# Reviewing a minibinder against a Bet v I/major latex protein domain

A helical tyrosine stands out in this site, its ring and hydroxyl sharing the surface with a proline-rich loop and a stretch of arginines and lysines. The target is a Bet v I/Major latex protein domain-containing protein from rosids, and the binder has 77 residues.

Target sequence: MHGQISQDVVVEVPAAEVWDVFRGLELGNIINKLLQDVMGTVEVVQGDGGPGTILKVTFPPGTPGVGYMKEIFTKVDDEIRLKETEMIEGGYKAIGFDLYRSSFQIIEKDGESCIVRTTVEYEIDDKLQRRASKLTTKTMEMLAEVAGKYIKENRCPTK

Starting binder: MEPETIAEPVEEIIRQFRRWKASGDPENRREGNLLVADEDDEGEYALEYVAPSTGLTYLVIILVDEDDELTILLFLN

Computed backbone of the complex, before any changes:
């Protein structure tokens, strides 16, 4: 079974500023600073934030099941402001997902806001499709909102 | 922000799931903060849990073995 889910989040920050956070390693730094108790700890396994970068996320202590995941950046496209990652180890891969691919696309709305389009694409054996029936993009939506708040609170007025 | 620790959602999920199973009403898919997906396998359940203190949504997979022991797989959703 192949599936895809997507949600749009309005973020009251210009698209370029949001993209600067998503295009590299800063989003992982935000997770470690503000969301560690919820999402876990992000470590760079390899790479500098471009395509081929691998991150490891160790889930919060006491999380039942597989306690981590690894993902690889497959696309970082500055022209369309698209970041795409694939889970390669742990997480949903450990429970039968053959593909779990996430993306954020930062889309211009106006000079002071943007739309963050969150997308999850997945493949799982038909026998296991119940495991995909409750998937959402809510964590990605929360991350976009937290990133927007972070940017506003740390904004440099002359930039 | 003071997010809820993972221990509290896990304990509450187990408690609510056990109450749901004990009720014996398979047409009722809701117990407290749990929503049970339709299942065709008596040993595996896919559930959504919304933590009331944080509003965070979790994907939960519960496997029940022959001895009624639970294996829980938890994902922030």
């Amino acid at each position: 079974m192949h599936g895809q889910i997507s949600q749009d989040v309005v973020v009251e920050v210009p698209a370029a500023e949001v993209w600067d956070v998503f295009r590299g390693l800063e989003l992982g730094n935000i997770i470690n600073k503000l969301l560690q108790d919820v999402m876990g700890t992000v470590e760079v396994v390899q790479g500098d934030g471009g395509p081929g970068t691998i991150l490891k996320v160790t889930f919060p202590p006491g999380t039942p099941g597989v306690g981590y995941m690894k993902e690889i950046f497959t696309k970082v496209d500055d022209e369309i402001r698209l970041k795409e990652t694939e889970m390669i180890e742990g997480g949903y891969k450990a429970i039968g997902f053959d593909l779990y691919r996430s993306s954020f696309q930062i889309i211009e709305k106006d000079g002071e806001s943007c739309i963050v389009r969150t997308t999850v694409e997945y493949e799982i054996d038909d026998k296991l499709q119940r495991r995909a029936s409750k998937l959402t993009t809510k964590t990605m939506e929360m991350l976009a909102e937290v990133a927007g708040k972070y940017i506003k609170e740390n904004r440099c007025p002359t930039k | 922000m003071e997010p809820e620790t993972i221990a509290e959602p896990v304990e509450e999920i187990i408690r609510q799931f056990r109450r749901w199973k004990a009720s014996g009403d398979p047409e009722n898919r809701r117990e407290g903060n749990l929503l049970v997906a339709d299942e065709d396998d008596e040993g595996e359940y896919a559930l959504e849990y919304v933590a009331p203190s944080t509003g965070l949504t979790y994907l939960v997979i519960i496997l029940v073995d022959e001895d009624d022991e639970l294996t829980i797989l938890l994902f922030l959703n």

Every structure and every change in binding described here is computed, not measured.

At the start, the binder's first helix meets the target loop around Pro64, and its sheet faces target Arg130, Arg131 and Lys134. Its fourth strand runs from that loop past target Tyr92. Each round mutates the working design, meaning the best binder so far.

## Round 1: Leu73 to Phe

Binder Leu73, on the fourth strand, only grazes target Pro64, Gly65 and Ile95. When binding is modelled for the Phe variant, the result is a gain over the start.

Phe73 rests against target Gly65 and Ile95, probably filling space that leucine leaves open. Binder Leu74 gains a backbone hydrogen bond with target Pro64, and binder Glu48 reaches target Lys134, while binder Glu39 loosens from target Arg130. Phe73 is carried forward.

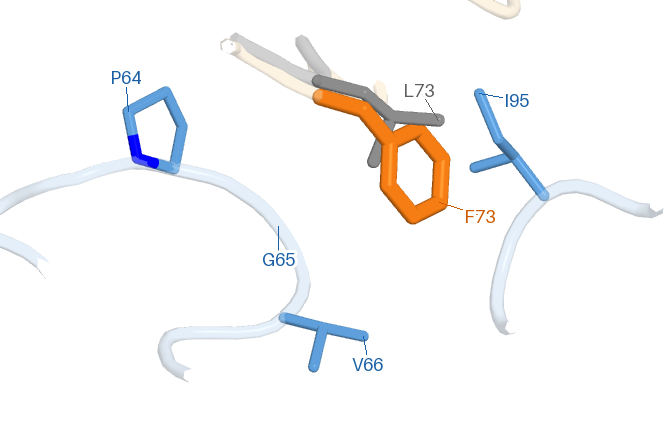
Leu73 to Phe beside target Pro64, Gly65 and Ile95, with the old side chain gray, the new one orange and the target blue. In every panel, a dashed line is a polar contact in that particular model; some don't hold up in repeat predictions, and the text doesn't count them.

## Round 2: Asp41 to Glu, Asn77 to Leu

Binder Asp41, in a loop, brushes target Arg130, while the terminal Asn77 hydrogen-bonds to the backbone of target Lys134 and Thr136. Were the binder to take on both mutations, the predicted result would be a loss of binding.

Glu41 finds no steady partner. Leu77 touches target Lys134 and Leu135 and still bonds through its backbone, but its side chain cannot hydrogen-bond. That may be the cost, though the mutations are not separated. Neither is kept.

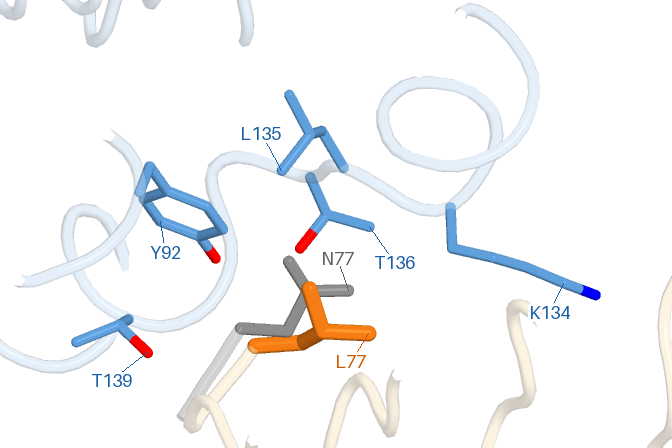
Asn77 to Leu near target Tyr92, Lys134, Leu135, Thr136 and Thr139.

## Round 3: Glu39 to Gln, Ile72 to Gln, Phe73 to Thr

Binder Glu39, on the first strand, skims target Arg130. Ile72 contacts target Pro64 and shares a backbone hydrogen bond with Gly65, and Phe73 covers target Gly65 and Ile95. The combination is predicted to be highly unfavorable for binding.

The variant cannot be placed reliably on the target. Making two neighboring hydrophobic residues polar plausibly undermines the fourth strand's fit against the loop. The working design stands.

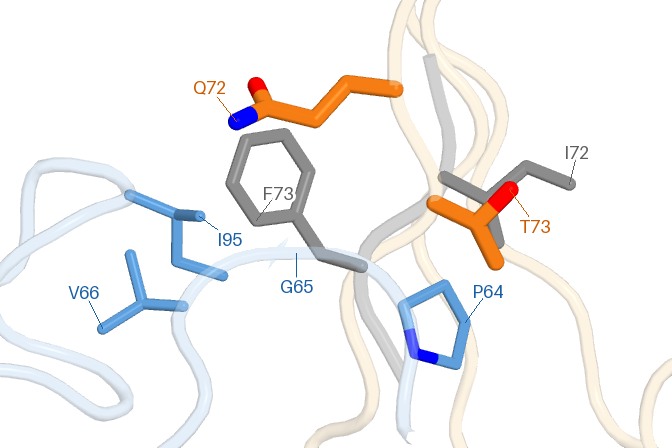
Phe73 to Thr and Ile72 to Gln, overlaid on the earlier pose, near target Pro64, Gly65 and Ile95.

## Round 4: Ala46 to Tyr, Ile61 to Asp

Binder Ala46, on the second strand, touches target Arg130, and Ile61, on the third, touches target Arg131. The variant shows much poorer predicted binding.

No dependable arrangement emerges. Aspartate might seem suited to an arginine, but it removes nonpolar surface and is a poor strand former, while tyrosine may crowd the site. Either could be responsible, and both are dropped.

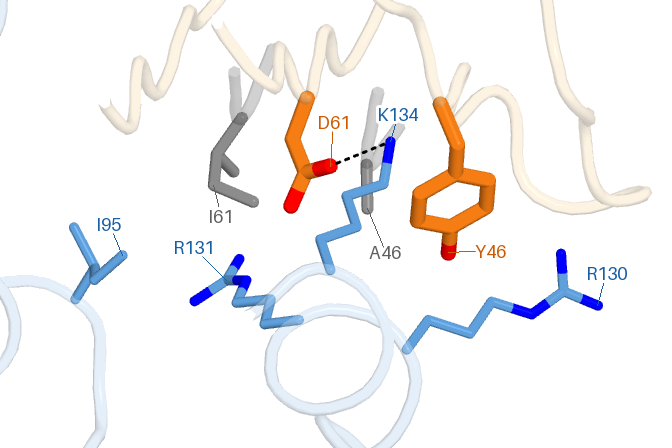
Ala46 to Tyr and Ile61 to Asp near target Ile95, Arg130, Arg131 and Lys134.

## Round 5: Leu47 to Gln

Binder Leu47, on the second strand, has only a glancing contact with target Lys134. Modelling the Gln variant gives a loss of binding relative to the working design.

Gln47 makes no lasting contact. Binder Leu35 and Glu48 both lose target Lys134, and binder Leu74 loses its backbone bond to target Pro64. These scattered effects suggest that a hydrophobic residue here supports the sheet itself. Leu47 stays.

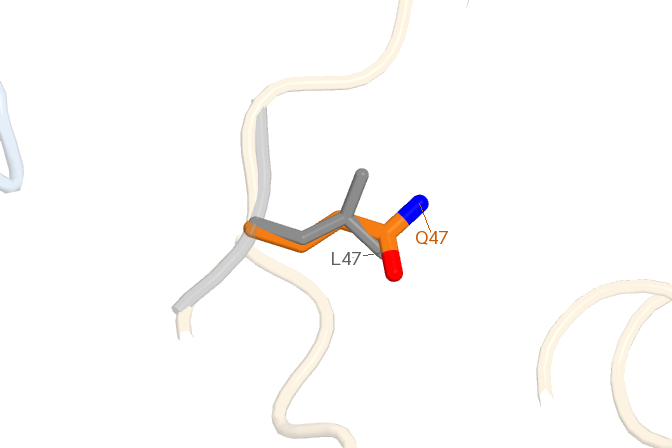
Leu47 to Gln, with no target residue near enough to draw.

## Round 6: Ile61 to Ser, Phe75 to Lys, Leu76 to Tyr

Binder Ile61 lies against target Arg131. On the fourth strand, Phe75 meets target Gly91, Tyr92 and Ile95, and Leu76 meets target Val38, Met39 and Thr139. Were the binder to adopt all three mutations, a large loss of binding would be expected.

The binder's placement becomes uncertain. Burying a lysine's charge in a nonpolar patch is a likely cause, although the other mutations may contribute. None is retained.

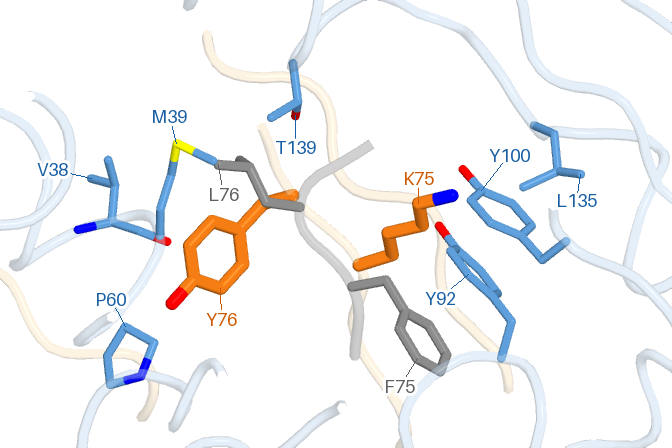
Leu76 to Tyr and Phe75 to Lys, overlaid on the earlier pose, near target Val38, Met39, Tyr92 and Thr139.

## Round 7: Ala46 to Ile, Leu47 to Ile

Binder Ala46 offers target Arg130 just a methyl side chain, and Leu47 hardly reaches target Lys134. Together, the mutations are favorable for predicted binding.

Ile46 contacts both target Arg130 and Arg131, while Ile47 has no steady target partner. Binder Asp38 gains a salt bridge to target Arg130, though binder Leu35, Thr57 and Leu59 lose contact with target Lys134, Lys138 and Tyr92, respectively. Isoleucine suits strands and can cover an arginine's aliphatic stem, and either property may help. Both mutations join the working design.

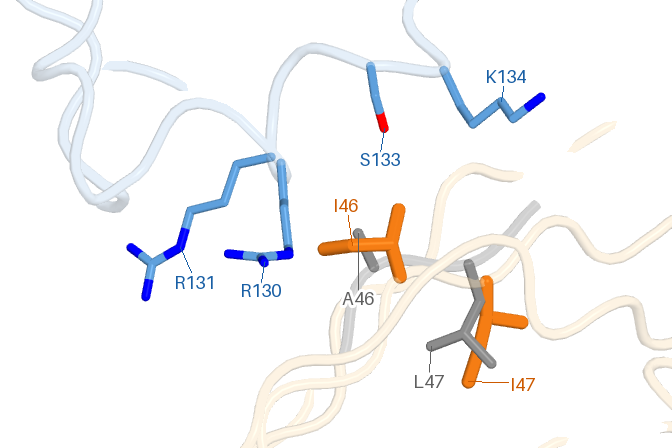
Ala46 to Ile and Leu47 to Ile near target Arg130, Arg131, Ser133 and Lys134.

## Round 8: Phe73 to Tyr

Binder Phe73 sits against target Gly65 and Ile95. The Tyr variant shows essentially unchanged binding in the prediction.

Tyr73 keeps the same partners, suggesting that the ring does the work and the hydroxyl adds little. Phe73 remains.

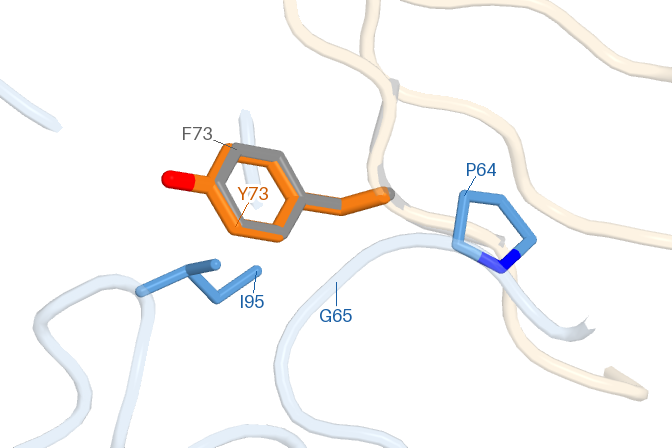
Phe73 to Tyr beside target Pro64, Gly65 and Ile95.

## Round 9: Ile6 to Gly, Ile46 to Met, Leu74 to Tyr

Binder Ile6, in the first helix, contacts target Pro60, Gly62 and Thr63. Ile46 spans target Arg130 and Arg131, and Leu74 rests on target Pro64. Computed binding for this variant falls below that of the working design.

Met46 keeps both arginines and Tyr74 touches target Thr63 and Pro64, but Gly6 scarcely reaches the loop. Backbone bonds from binder Ile72 to target Gly65 and binder Asn77 to target Lys138 disappear. Glycine, which removes packing and destabilizes helices, is a plausible but unproven cause. The set is dropped.

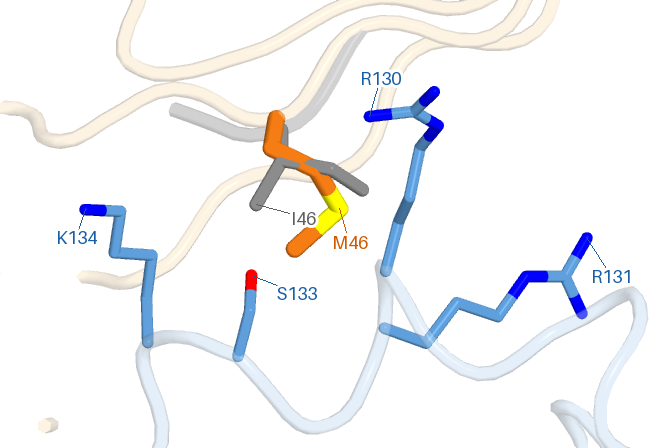
Ile46 to Met near target Arg130, Arg131, Ser133 and Lys134.

## Round 10: Ile6 to Met, Phe75 to Leu, Asn77 to Thr

Binder Ile6 meets the target's proline-rich loop, Phe75 the patch around target Tyr92, and Asn77 the backbone of target Lys134, Thr136 and Lys138. Were the binder to take on these mutations, predicted binding would improve.

Met6 forms a backbone hydrogen bond with target Pro61. Leu75 keeps target Gly91, Tyr92 and Ile95 and adds Phe59, while Thr77 bonds to target Thr136 through both side chain and backbone. Binder Leu76 trades target Val38 for Met39 and moves its backbone bond from Thr139 to Tyr92, and binder Ile61 gains target Ile95. The fourth strand may be seating more snugly, but no single mutation can take the credit. All three are carried forward.

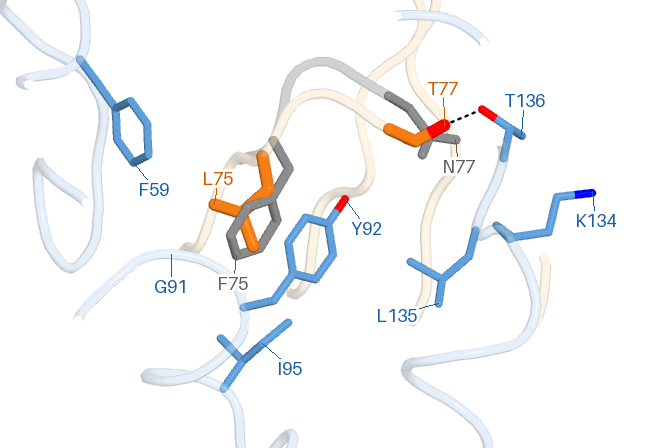
Asn77 to Thr and Phe75 to Leu near target Phe59, Tyr92, Ile95 and Thr136.

## Round 11: Ile46 to Lys

Binder Ile46 lies across target Arg130 and Arg131. Lysine here is predicted to be strongly unfavorable for binding.

No trustworthy complex results. The likely reason is repulsion, since a positive charge now faces two arginines. Ile46 stays.

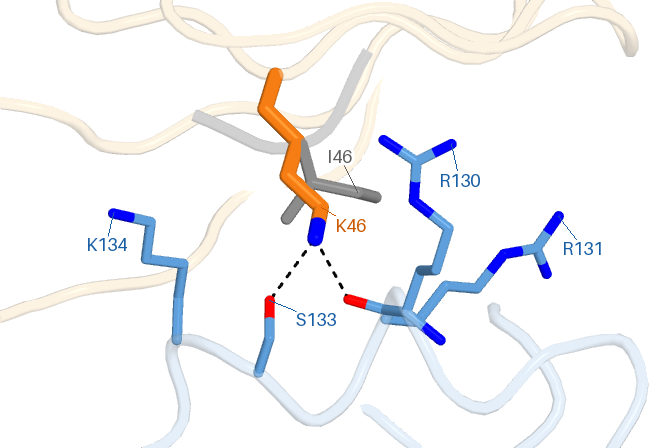
Ile46 to Lys near target Arg130, Arg131, Ser133 and Lys134.

## Round 12: Phe73 to Tyr

In the updated working design, binder Phe73 still touches target Gly65 and Ile95. The Tyr variant again shows about the same predicted binding.

Both contacts persist, so the hydroxyl seems tolerated in either background. Phe73 is retained.

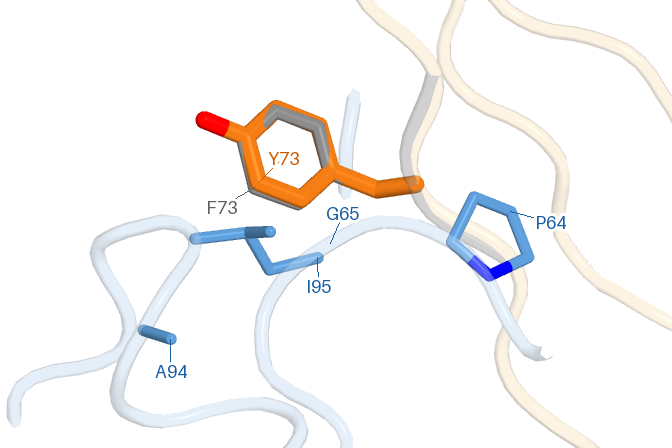
Phe73 to Tyr beside target Pro64, Gly65, Ala94 and Ile95.

## Round 13: Glu44 to Met, Leu56 to Ala, Leu76 to Ile

Binder Glu44, on the second strand, forms a salt bridge with target Arg131, and Leu56, on the third, contacts target Val38. Leu76 touches target Met39 and Thr139 and bonds through its backbone to Tyr92. When binding is modelled, the result is a large loss relative to the working design.

The pose is too uncertain to read. A lost charge pair, a shortened side chain and altered branching could each contribute. None is kept.

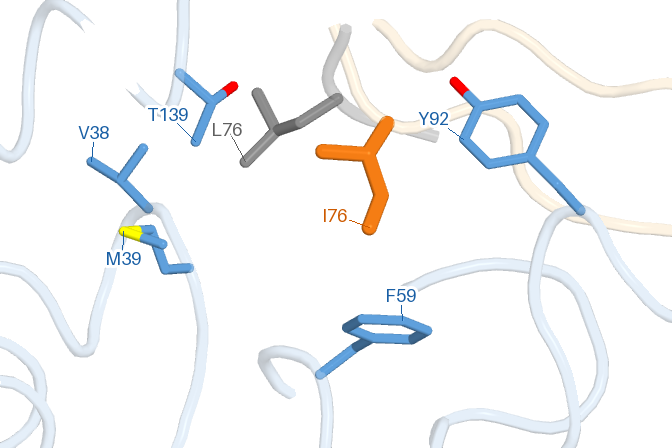
Leu76 to Ile near target Val38, Met39, Phe59, Tyr92 and Thr139.

## Round 14: Met6 to Lys, Leu63 to Asp, Thr77 to Tyr

Binder Met6 engages target Pro61, Gly62 and Thr63. Leu63, on the third strand, grazes target Arg131, and Thr77 bonds to target Thr136. With these mutations, the binder would be expected to bind far more weakly.

Lys6 and Asp63 hold no steady contacts, and Tyr77 only brushes target Tyr92 and Thr139. Binder Ile72 also loses its backbone bond to target Gly65. New charges and a bulky terminus appear to loosen both ends of the interface. The working design is unchanged.

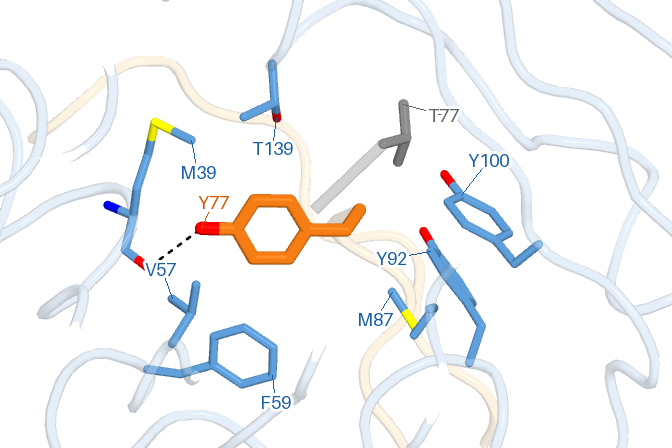
Thr77 to Tyr, with the old binder overlaid on the new pose, near target Met39, Phe59, Tyr92 and Thr139.

## Round 15: Ile61 to Val

Binder Ile61 contacts target Ile95 and Arg131. Valine is roughly neutral for predicted binding.

Both contacts become faint, which does not explain the even result. A branched, nonpolar strand residue may be enough here. Ile61 remains.

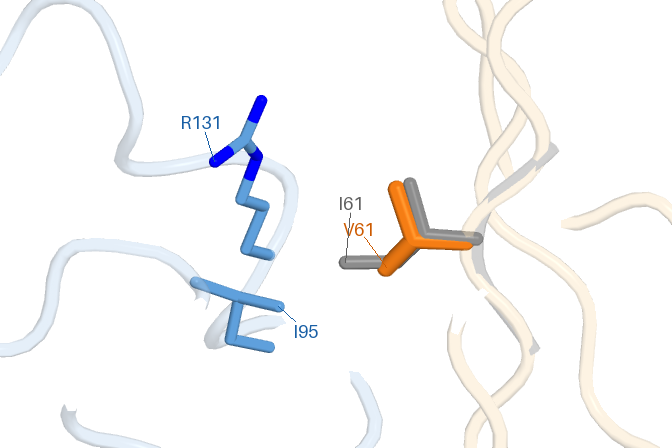
Ile61 to Val beside target Ile95 and Arg131.

## Round 16: Ile46 to Gln

Binder Ile46 presents a nonpolar surface to target Arg130 and Arg131. The Gln variant shows much poorer computed binding.

Gln46 touches both arginines and even adds a hydrogen bond to the backbone of Arg131, so the contacts alone do not explain the loss. Stripping water from the amide may cost more than that bond returns. Ile46 is kept.

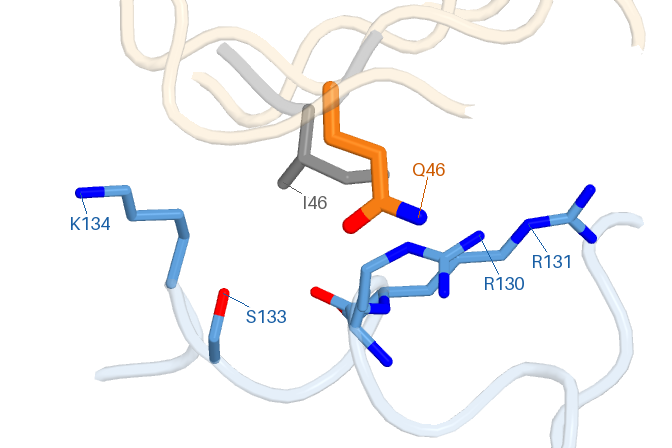
Ile46 to Gln near target Arg130, Arg131, Ser133 and Lys134.

## What the target wants

The best design overall comes from round 10. It carries Met6, Ile46, Ile47, Phe73, Leu75 and Thr77, has a confidently modelled interface, and is predicted to bind far better than the start.

Final binder: MEPETMAEPVEEIIRQFRRWKASGDPENRREGNLLVADEDDEGEYIIEYVAPSTGLTYLVIILVDEDDELTIFLLLT

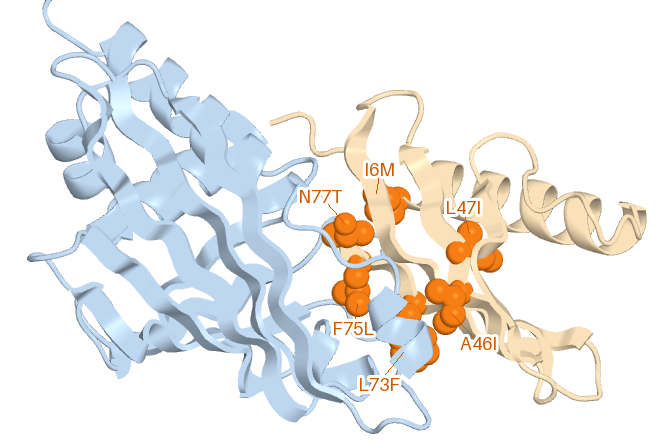
The final complex, with the target pale blue, the binder pale orange and the side chains that differ from the start as orange spheres.

The predictions favor a hydrophobic fourth strand. Binder Ile72 and Leu74 meet target Pro64, a Phe or Tyr at 73 covers target Gly65 and Ile95, and leucines at 75 and 76 sit by target Tyr92. At the two ends of the interface, the favored designs have a sizeable nonpolar residue at binder position 6 and a small hydrogen-bonding one at 77.

Against the target's basic stretch, the predictions favor aliphatic side chains, with Ile at binder position 46 and Ile or Val at 61, supported by a hydrophobic 47. Binder Asp38, Glu44 and Glu48 supply the surrounding salt bridges.

The clearest things to avoid are Lys or Gln at 46 and Gln at 47, each tested alone. Charged or polar residues at 61, 72, 73 and 75, Gly or Lys at 6, and Leu or Tyr at 77 also look unfavorable, but that evidence comes only from combined mutations.